The binder, a nanobody, covers a surface of a DUF1797 family protein made up of a helix face and the loops beside it. The helix presents hydrophobic side chains flanked by charged ones, while the loops offer acidic residues, aromatic rings and exposed backbone.

Target sequence: MANIDKLVSYAELKLGQIGLDYREHHGEAESHEIEPSSYEVSGTNIIVHYHSDQYTIDLNKAGLKDAVTESDTQEVVDRLNEFFDHA

Starting nanobody: QVQLQESGGGLVQAGDSLRLSCAASGRTSGIIAMGWFRQAPGKEREFVAASHGDTLYADSVKGRFTISRNNAKNTVYLQMNSLKPEDTAVYYCVAIYRRFDYVGGRLIVYSYWGQGTQVTVSS

Modelled complex:
């Protein structure tokens, strides 16, 4: 089982990159927020739905020694959405 | 508002070392993670290393690069050893800030980026 906390950290860093890439495409240099519409699990990838675009976060690129599984990927997505469950 | 300023880039030979620095200024108390991405010409920006309590490294830099962070100075460093031509890129510092949006019930990620520092490794 991969270290879920590290995978969540990686996913948040990649969300930051997605936000930058989107802003560069749309010329919005001063926006710092990313608020995806939804996340979808596809194997060990997270599909990020942001506006009308799709972006892929490949959790295997986080550099962990343990193999990432689809279950780990779902847990990362659950953690990204977890604030609703704690309300 | 957070501003990030990278320094330490340059032109070096394969096998050399460089140390990058990134200083954060402004409202820095909410930063949860700092790290580095890089972008080579014609390629997508890629993850290099991050510090979020613990450390993360891309496979391509493990054992060669070391990230460290001085929280008192809100500064992150990237020690790059055994540099290769494929490490040639603009290196961007990133800081991650997080806010829970109670209206939407979602985590909102904020990212702040430096302007980048060029690292060129000749063979």
């Amino acid at each position: 089982m991969a270290n879920i906390d590290k995978l969540v950290s990686y996913a948040e860093l990649k969300l930051g990159q997605i936000g930058l890439d989107y802003r560069e495409h749309h010329g919005e240099a001063e926006s710092h927020e990313i608020e995806p519409s939804s996340y979808e699990v596809s194997g060990t990838n997270i599909i990020v739905h942001y506006h009308s675009d799709q972006y892929t976060i490949d959790l295997n690129k986080a550099g962990l020694k343990d193999a990432v599984t689809e279950s780990d990927t779902q847990e990362v997505v659950d953690r990204l959405n977890e604030f609703f469950d704690h309300a | 508002q957070v501003q990030l300023q990278e320094s330490g880039g340059g032109l070096v030979q394969a096998g050399d070392s460089l140390r990058l620095s990134c200083a954060a200024s402004g409202r820095t108390s909410g930063i949860i993670a700092m790290g580095w991405f890089r972008q080579a010409p014609g390629k997508e920006r890629e993850f290099v290393a991050a510090s979020h309590g613990d450390t993360l490294y891309a496979d391509s830099v493990k054992g060669r690069f070391t990230i460290s962070r001085n929280n008192a100075k809100n500064t992150v460093y990237l020690q790059m050893n055994s540099l290769k031509p494929e490490d040639t890129a603009v290196y961007y510092c990133v800081a991650i800030y997080r806010r829970f949006d109670y209206v939407g019930g979602r985590l909102i990620v904020y990212s702040y980026w430096g302007q980048g520092t060029q690292v060129t490794v000749s063979s």

Numbering is sequential along each chain and follows no antibody scheme. At the start, the binder's framework and CDR2 lie along the target helix from K6 to E24, and CDR3 reaches the target loops around H32 to P36 and F83. All structures and binding effects described here are computed, and none has been measured. Each variant is compared with its parent, the best design up to that point.

## Variant 1: position 106

Q: What does R106->L do in CDR3?

A: Predicted affinity is far lower, so the starting design remains the parent. The arginine hydrogen-bonds to the backbone of target P36, which a leucine side chain cannot do. The variant cannot be placed reliably on the target, however, so the cause is uncertain.

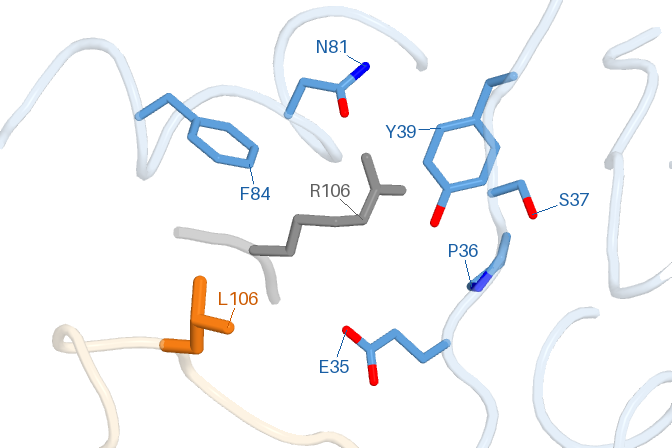
R106->L is laid onto the parent's pose near target E35 and P36, with the old side chain gray, the new one orange and target residues blue. Only one of the repeated predictions is pictured each time, with dashes for its possible hydrogen bonds; some don't hold up in repeat predictions, and the text doesn't count them.

## Variant 2: positions 33 and 96

Q: How does A33->I in CDR1 fare alongside I96->V in CDR3?

A: The pair outperforms the parent in silico, and both edits are carried forward. Binder A33 has no stable contact, whereas I33 reaches target S9, E12 and L13. Binder V96 keeps its contact with target L13, which binder F47 now also touches, although binder L56 and S111 lose their contacts with target S9 and G16, respectively. Fuller hydrophobic packing around L13 is a plausible cause, but neither edit can be credited alone.

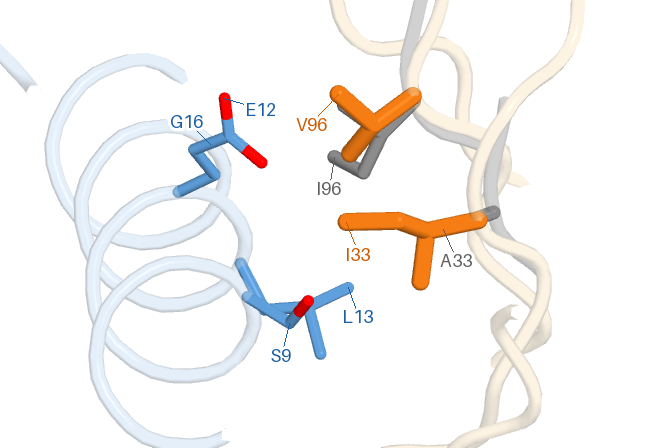
A33->I and I96->V are shown with target S9, E12, L13 and G16.

## Variant 3: position 107

Q: What follows from L107->F in CDR3?

A: Predicted affinity is about the same, and the parent stays. The leucine rests against target F83 and the phenylalanine against target F84, apparently an even trade of hydrophobic contacts.

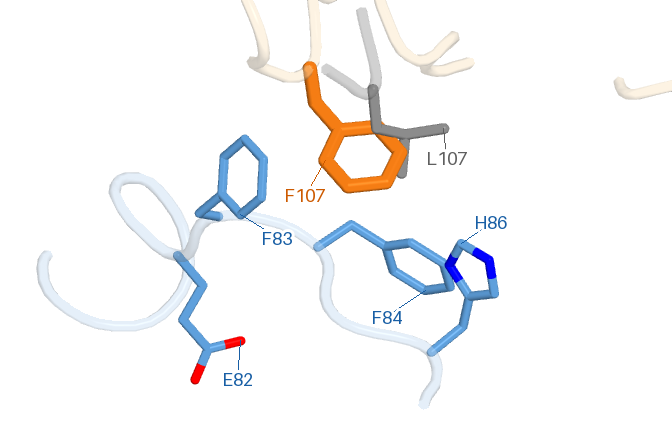
L107->F appears beside target F83 and F84.

## Variant 4: positions 106 and 109

Q: What happens when R106->L is paired with V109->M in CDR3?

A: The variant matches the parent in silico and is not kept. In this parent, binder R106 only grazes target E35, and L106 finds no lasting partner. Binder M109 retains the backbone hydrogen bond with target I34 and adds contacts with target E12 and F84. The methionine may offset a loss, or the arginine may matter less here than in the starting design.

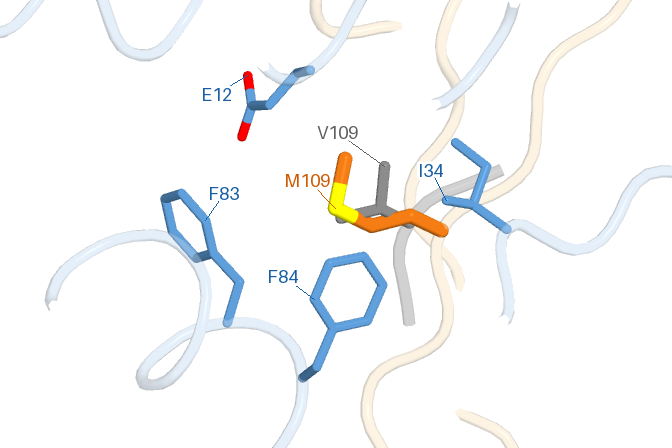
V109->M is shown among target E12, I34, F83 and F84.

## Variant 5: position 112

Q: How does Y112->L, at the end of CDR3, affect the design?

A: It is predicted to bind worse, so tyrosine stays. Both side chains touch target H32, but a flat aromatic ring probably fits against the histidine better than a branched aliphatic group does.

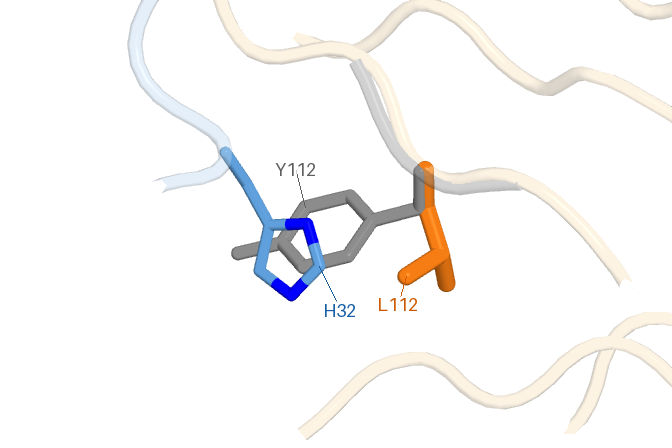
Y112->L is shown next to target H32.

## Variant 6: positions 109 and 110

Q: What comes of the neighboring CDR3 edits V109->I and Y110->D?

A: Predicted affinity hardly moves, and neither is adopted. Binder I109 keeps the backbone bond with target I34 and also reaches target E12 and F83. Binder D110 still lies against target H32 and E33, placing a negative charge near that glutamate, while binder R99 gains a salt bridge to it. The added contacts and the repulsion may cancel.

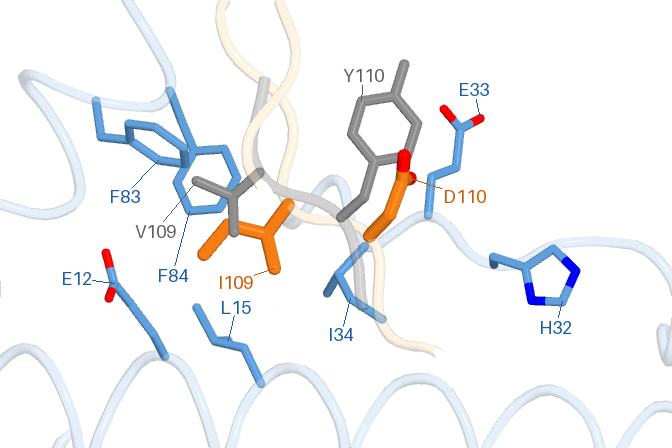
V109->I and Y110->D are drawn with target E12, H32, E33, I34 and F83.

## Variant 7: position 112

Q: What is the effect of Y112->I in CDR3?

A: This variant underperforms in silico and is set aside. Like leucine, isoleucine maintains contact with target H32, which again suggests that hydrophobicity alone does not replace the tyrosine ring.

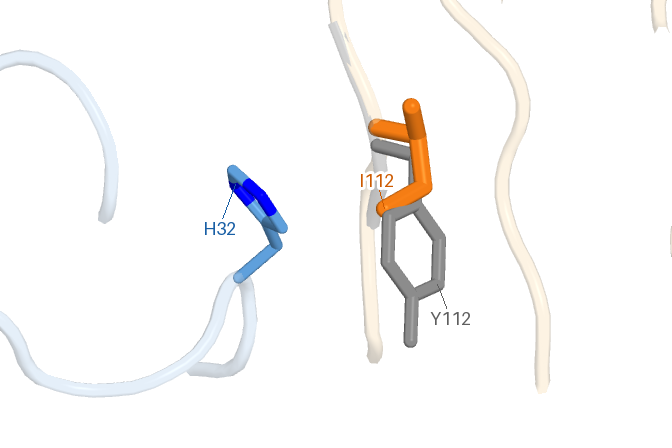
Y112->I appears beside target H32.

## Variant 8: position 32

Q: How does the design respond to I32->E in CDR1?

A: Predicted affinity is higher, and this variant becomes the parent. The isoleucine only brushes target E12, and the glutamate puts a like charge near it, which would normally be unfavorable. Binder S111 regains contact with target G16, but the contacts at the edited position do not explain the gain.

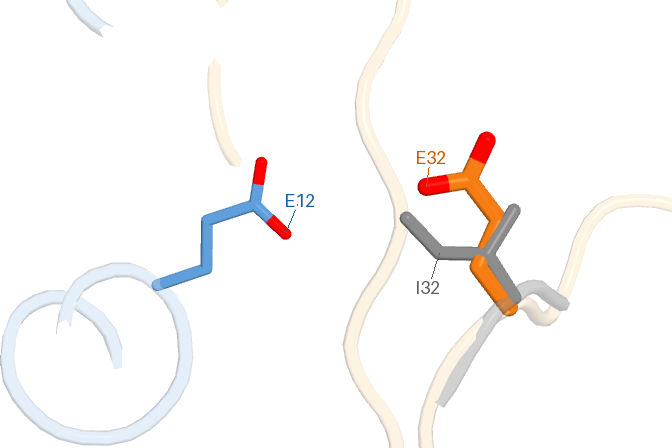
I32->E is shown near target E12.

## Variant 9: positions 56 and 106

Q: What do L56->V in CDR2 and R106->H in CDR3 do together?

A: The design is predicted to bind far worse, and both edits are dropped. The shorter V56 still touches target K6 but exchanges target Y10 for A62. Binder R106, which forms a salt bridge with target E35 in this parent, gives way to a histidine that touches and hydrogen-bonds to it. Losing either the aromatic contact or the charge pair could be responsible.

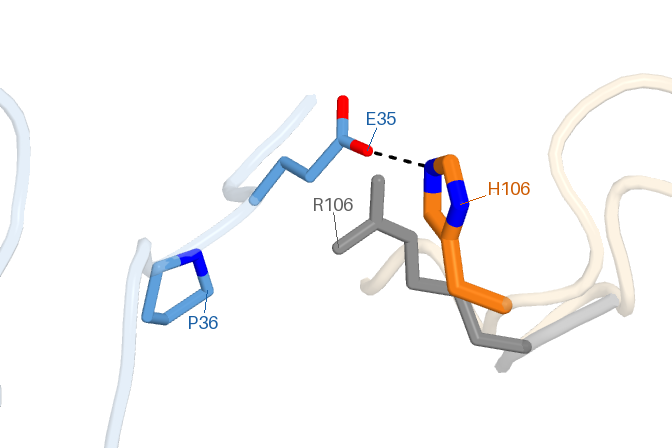
R106->H is drawn with target E35 and P36.

## Variant 10: position 52

Q: Where does H52->D in CDR2 leave the design?

A: It is level with the parent in silico, so histidine stays. Aspartate preserves the hydrogen bond to target S9 and sits against that residue, suggesting that either polar side chain can serve.

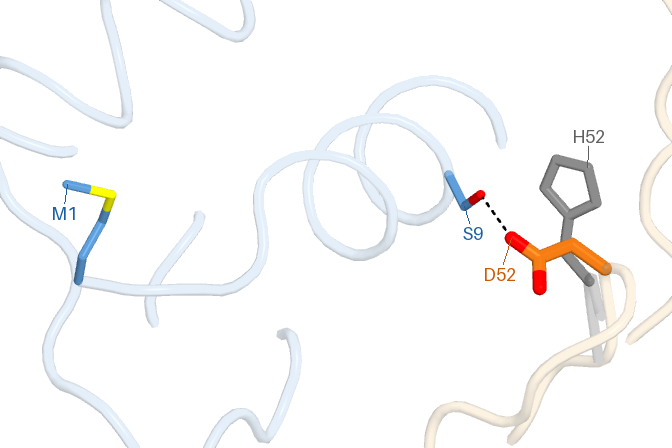
H52->D is shown with target M1 and S9.

## Variant 11: positions 107 and 109

Q: What results from L107->R and V109->S in CDR3?

A: Predicted affinity is essentially unchanged, and the parent is retained. Binder R107 keeps contact with target F83 but not F84. Binder S109 leaves target L15 for I34 and F84 while preserving the backbone bond with I34. That bond needs no particular side chain, which may explain the tolerance at position 109.

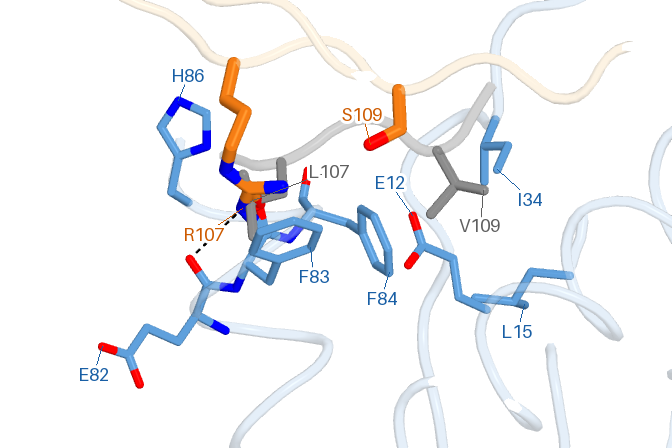
L107->R and V109->S appear with target L15, I34, F83 and F84.

## Variant 12: positions 54 and 111

Q: How do D54->G in CDR2 and S111->G in CDR3 fare?

A: They underperform by a wide margin in silico and are discarded. Binder G54 loses the aspartate's salt bridge and packing with target K6. Binder G111 keeps the backbone bonds to target H32 but loses both the hydrogen bond and the close contact with target G16. Either loss could matter, as could the added flexibility of glycine.

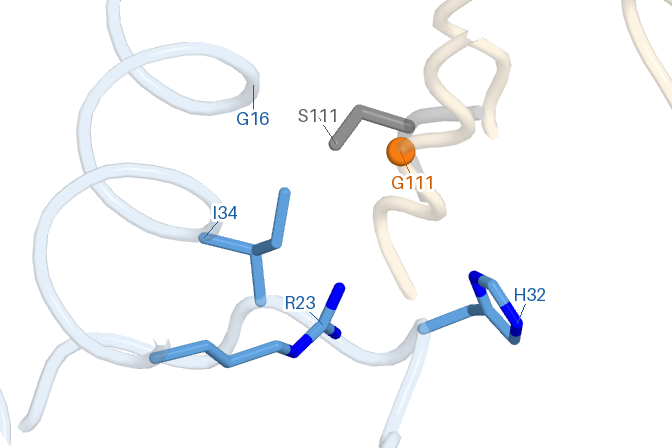
S111->G is shown with target G16, R23, H32 and I34.

## Variant 13: positions 100 and 112

Q: What happens with F100->V and Y112->K in CDR3?

A: Predicted affinity is lower, so the parent stands. Binder F100 has no consistent contact in the parent, and V100 only skims target F84. Binder K112 gives up target H32 for a salt bridge with target E30. The result fits the earlier cost of replacing the tyrosine, though the two edits are not separated.

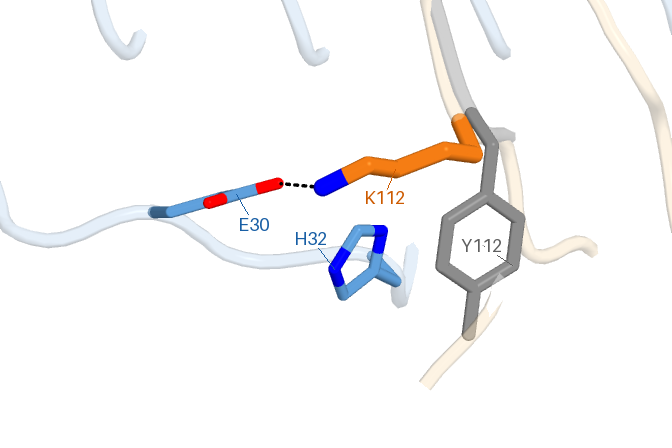
Y112->K is drawn with target E30 and H32.

## Variant 14: position 100

Q: What does F100->L in CDR3 do by itself?

A: The variant is predicted to bind about as well as the parent and is not kept. Leucine settles against target F84 where phenylalanine has no stable partner, but this hydrophobic contact appears to add little.

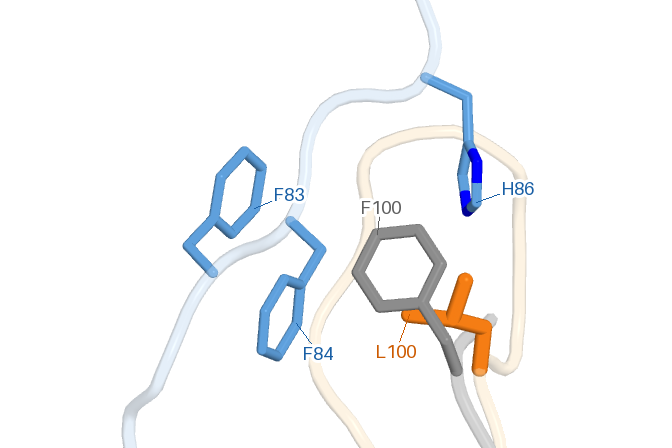
F100->L is shown near target F83, F84 and H86.

## Variant 15: positions 107 and 110

Q: How does the CDR3 pair L107->V and Y110->R compare with the parent?

A: It performs similarly in silico, and the parent stays. The smaller V107 loses contact with target F83 and F84. Binder R110 remains against target H32 and E33, replacing a hydrogen bond to E33 with a salt bridge. Binder R99 also pairs with that glutamate, while binder S111 loses its packing against target G16. Better charge pairing may balance poorer packing.

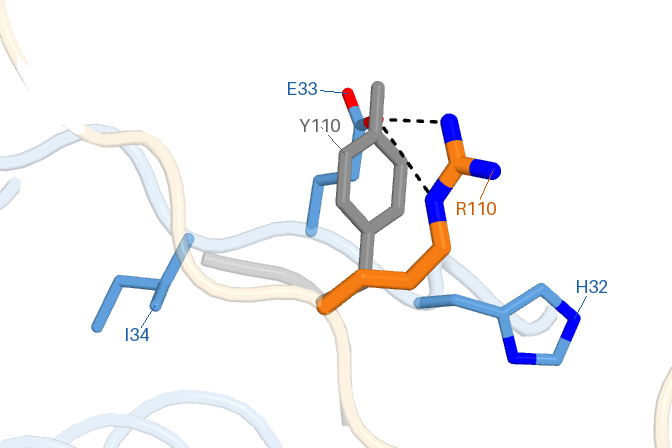
Y110->R appears with target H32, E33 and I34.

## Variant 16: positions 100 and 108

Q: What is the effect of F100->Y with I108->L in CDR3?

A: Predicted affinity stays about level, and neither edit is carried forward. The tyrosine, like the phenylalanine, makes no lasting contact, and the leucine lies against target E33 and E35 just as the isoleucine does.

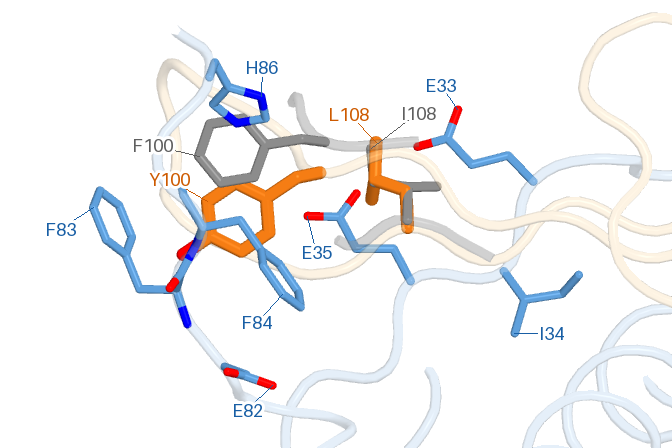
F100->Y and I108->L are drawn with target E33, E35, F83 and F84.

## Variant 17: positions 98 and 112

Q: What follows when R98->Y accompanies Y112->K in CDR3?

A: Predicted affinity is far lower, and the pair is rejected. Binder R98 lies against target E12 and forms a salt bridge with it, whereas Y98 offers only a hydrogen bond. Binder K112 loses target H32 and this time finds no steady partner. The drop exceeds that of variant 13, which hints that the arginine matters without isolating its effect.

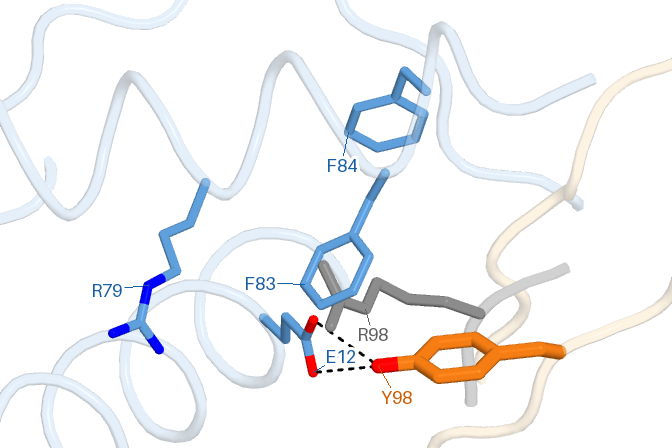
R98->Y is shown with target E12, R79, F83 and F84.

## Variant 18: positions 100 and 109

Q: How do F100->W and V109->I in CDR3 affect the design?

A: It roughly ties with the parent in silico, so the parent is retained. The large W100 ring reaches target F83. Binder I109 shifts its side-chain contact from target L15 to I34 and keeps the backbone bond. Extra hydrophobic bulk here seems to be tolerated without being useful.

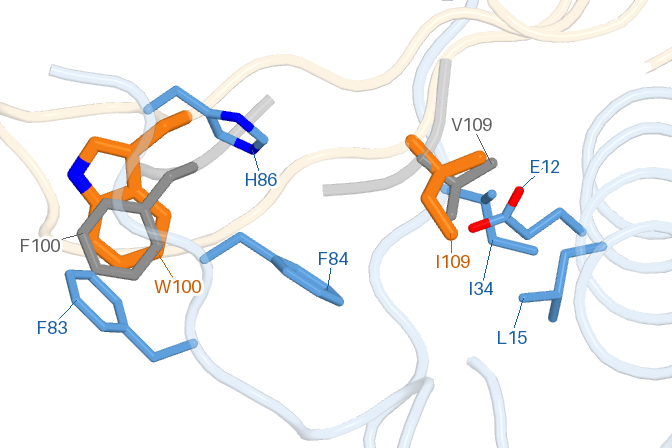
F100->W and V109->I appear with target L15, I34 and F83.

## The resulting design

The best design overall is variant 8, which carries I32->E, A33->I and I96->V. It is predicted to bind far better than the starting nanobody, and its interface is modelled with confidence.

Final sequence: QVQLQESGGGLVQAGDSLRLSCAASGRTSGIEIMGWFRQAPGKEREFVAASHGDTLYADSVKGRFTISRNNAKNTVYLQMNSLKPEDTAVYYCVAVYRRFDYVGGRLIVYSYWGQGTQVTVSS

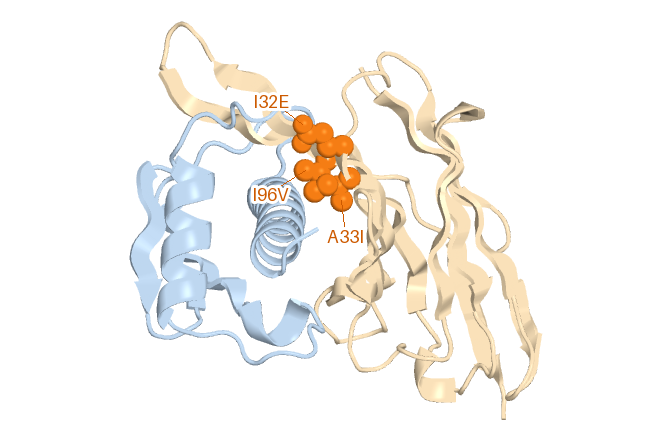
The whole final complex is shown with the target pale blue, the binder pale orange and the side chains that differ from the start as orange spheres.

## What this target wants

The predictions favor hydrophobic cover over target L13, supplied by binder I33 and V96 together with framework F37 and F47. Further along the helix, binder W113 and R45 meet target Q17 and L20, and R45 pairs with target D21 and E24, although no edit tests these framework residues. Glutamate is favored over isoleucine at binder position 32, for reasons that remain unclear.

Around this core, the predictions favor tyrosine at binder position 112 against target H32. They also favor designs that keep complementary charges: binder D54 with target K6, binder R98 with target E12, and binder R106 near target E35. The same goes for a leucine at binder position 56 that reaches target Y10, and a serine at 111 that hydrogen-bonds to target G16. Apart from the tyrosine, these preferences rest mostly on paired edits, and the one for R106 depends on context.

Binder positions 52, 100 and 107 to 110 accept substitutions with little predicted change, with position 109 keeping its backbone bond to target I34 throughout. Extra contact with target F83 and F84 brings no clear predicted gain. The changes to avoid are aliphatic residues or lysine at binder position 112, and combinations that strip away salt bridges along with the contacts to target Y10, G16 or H32.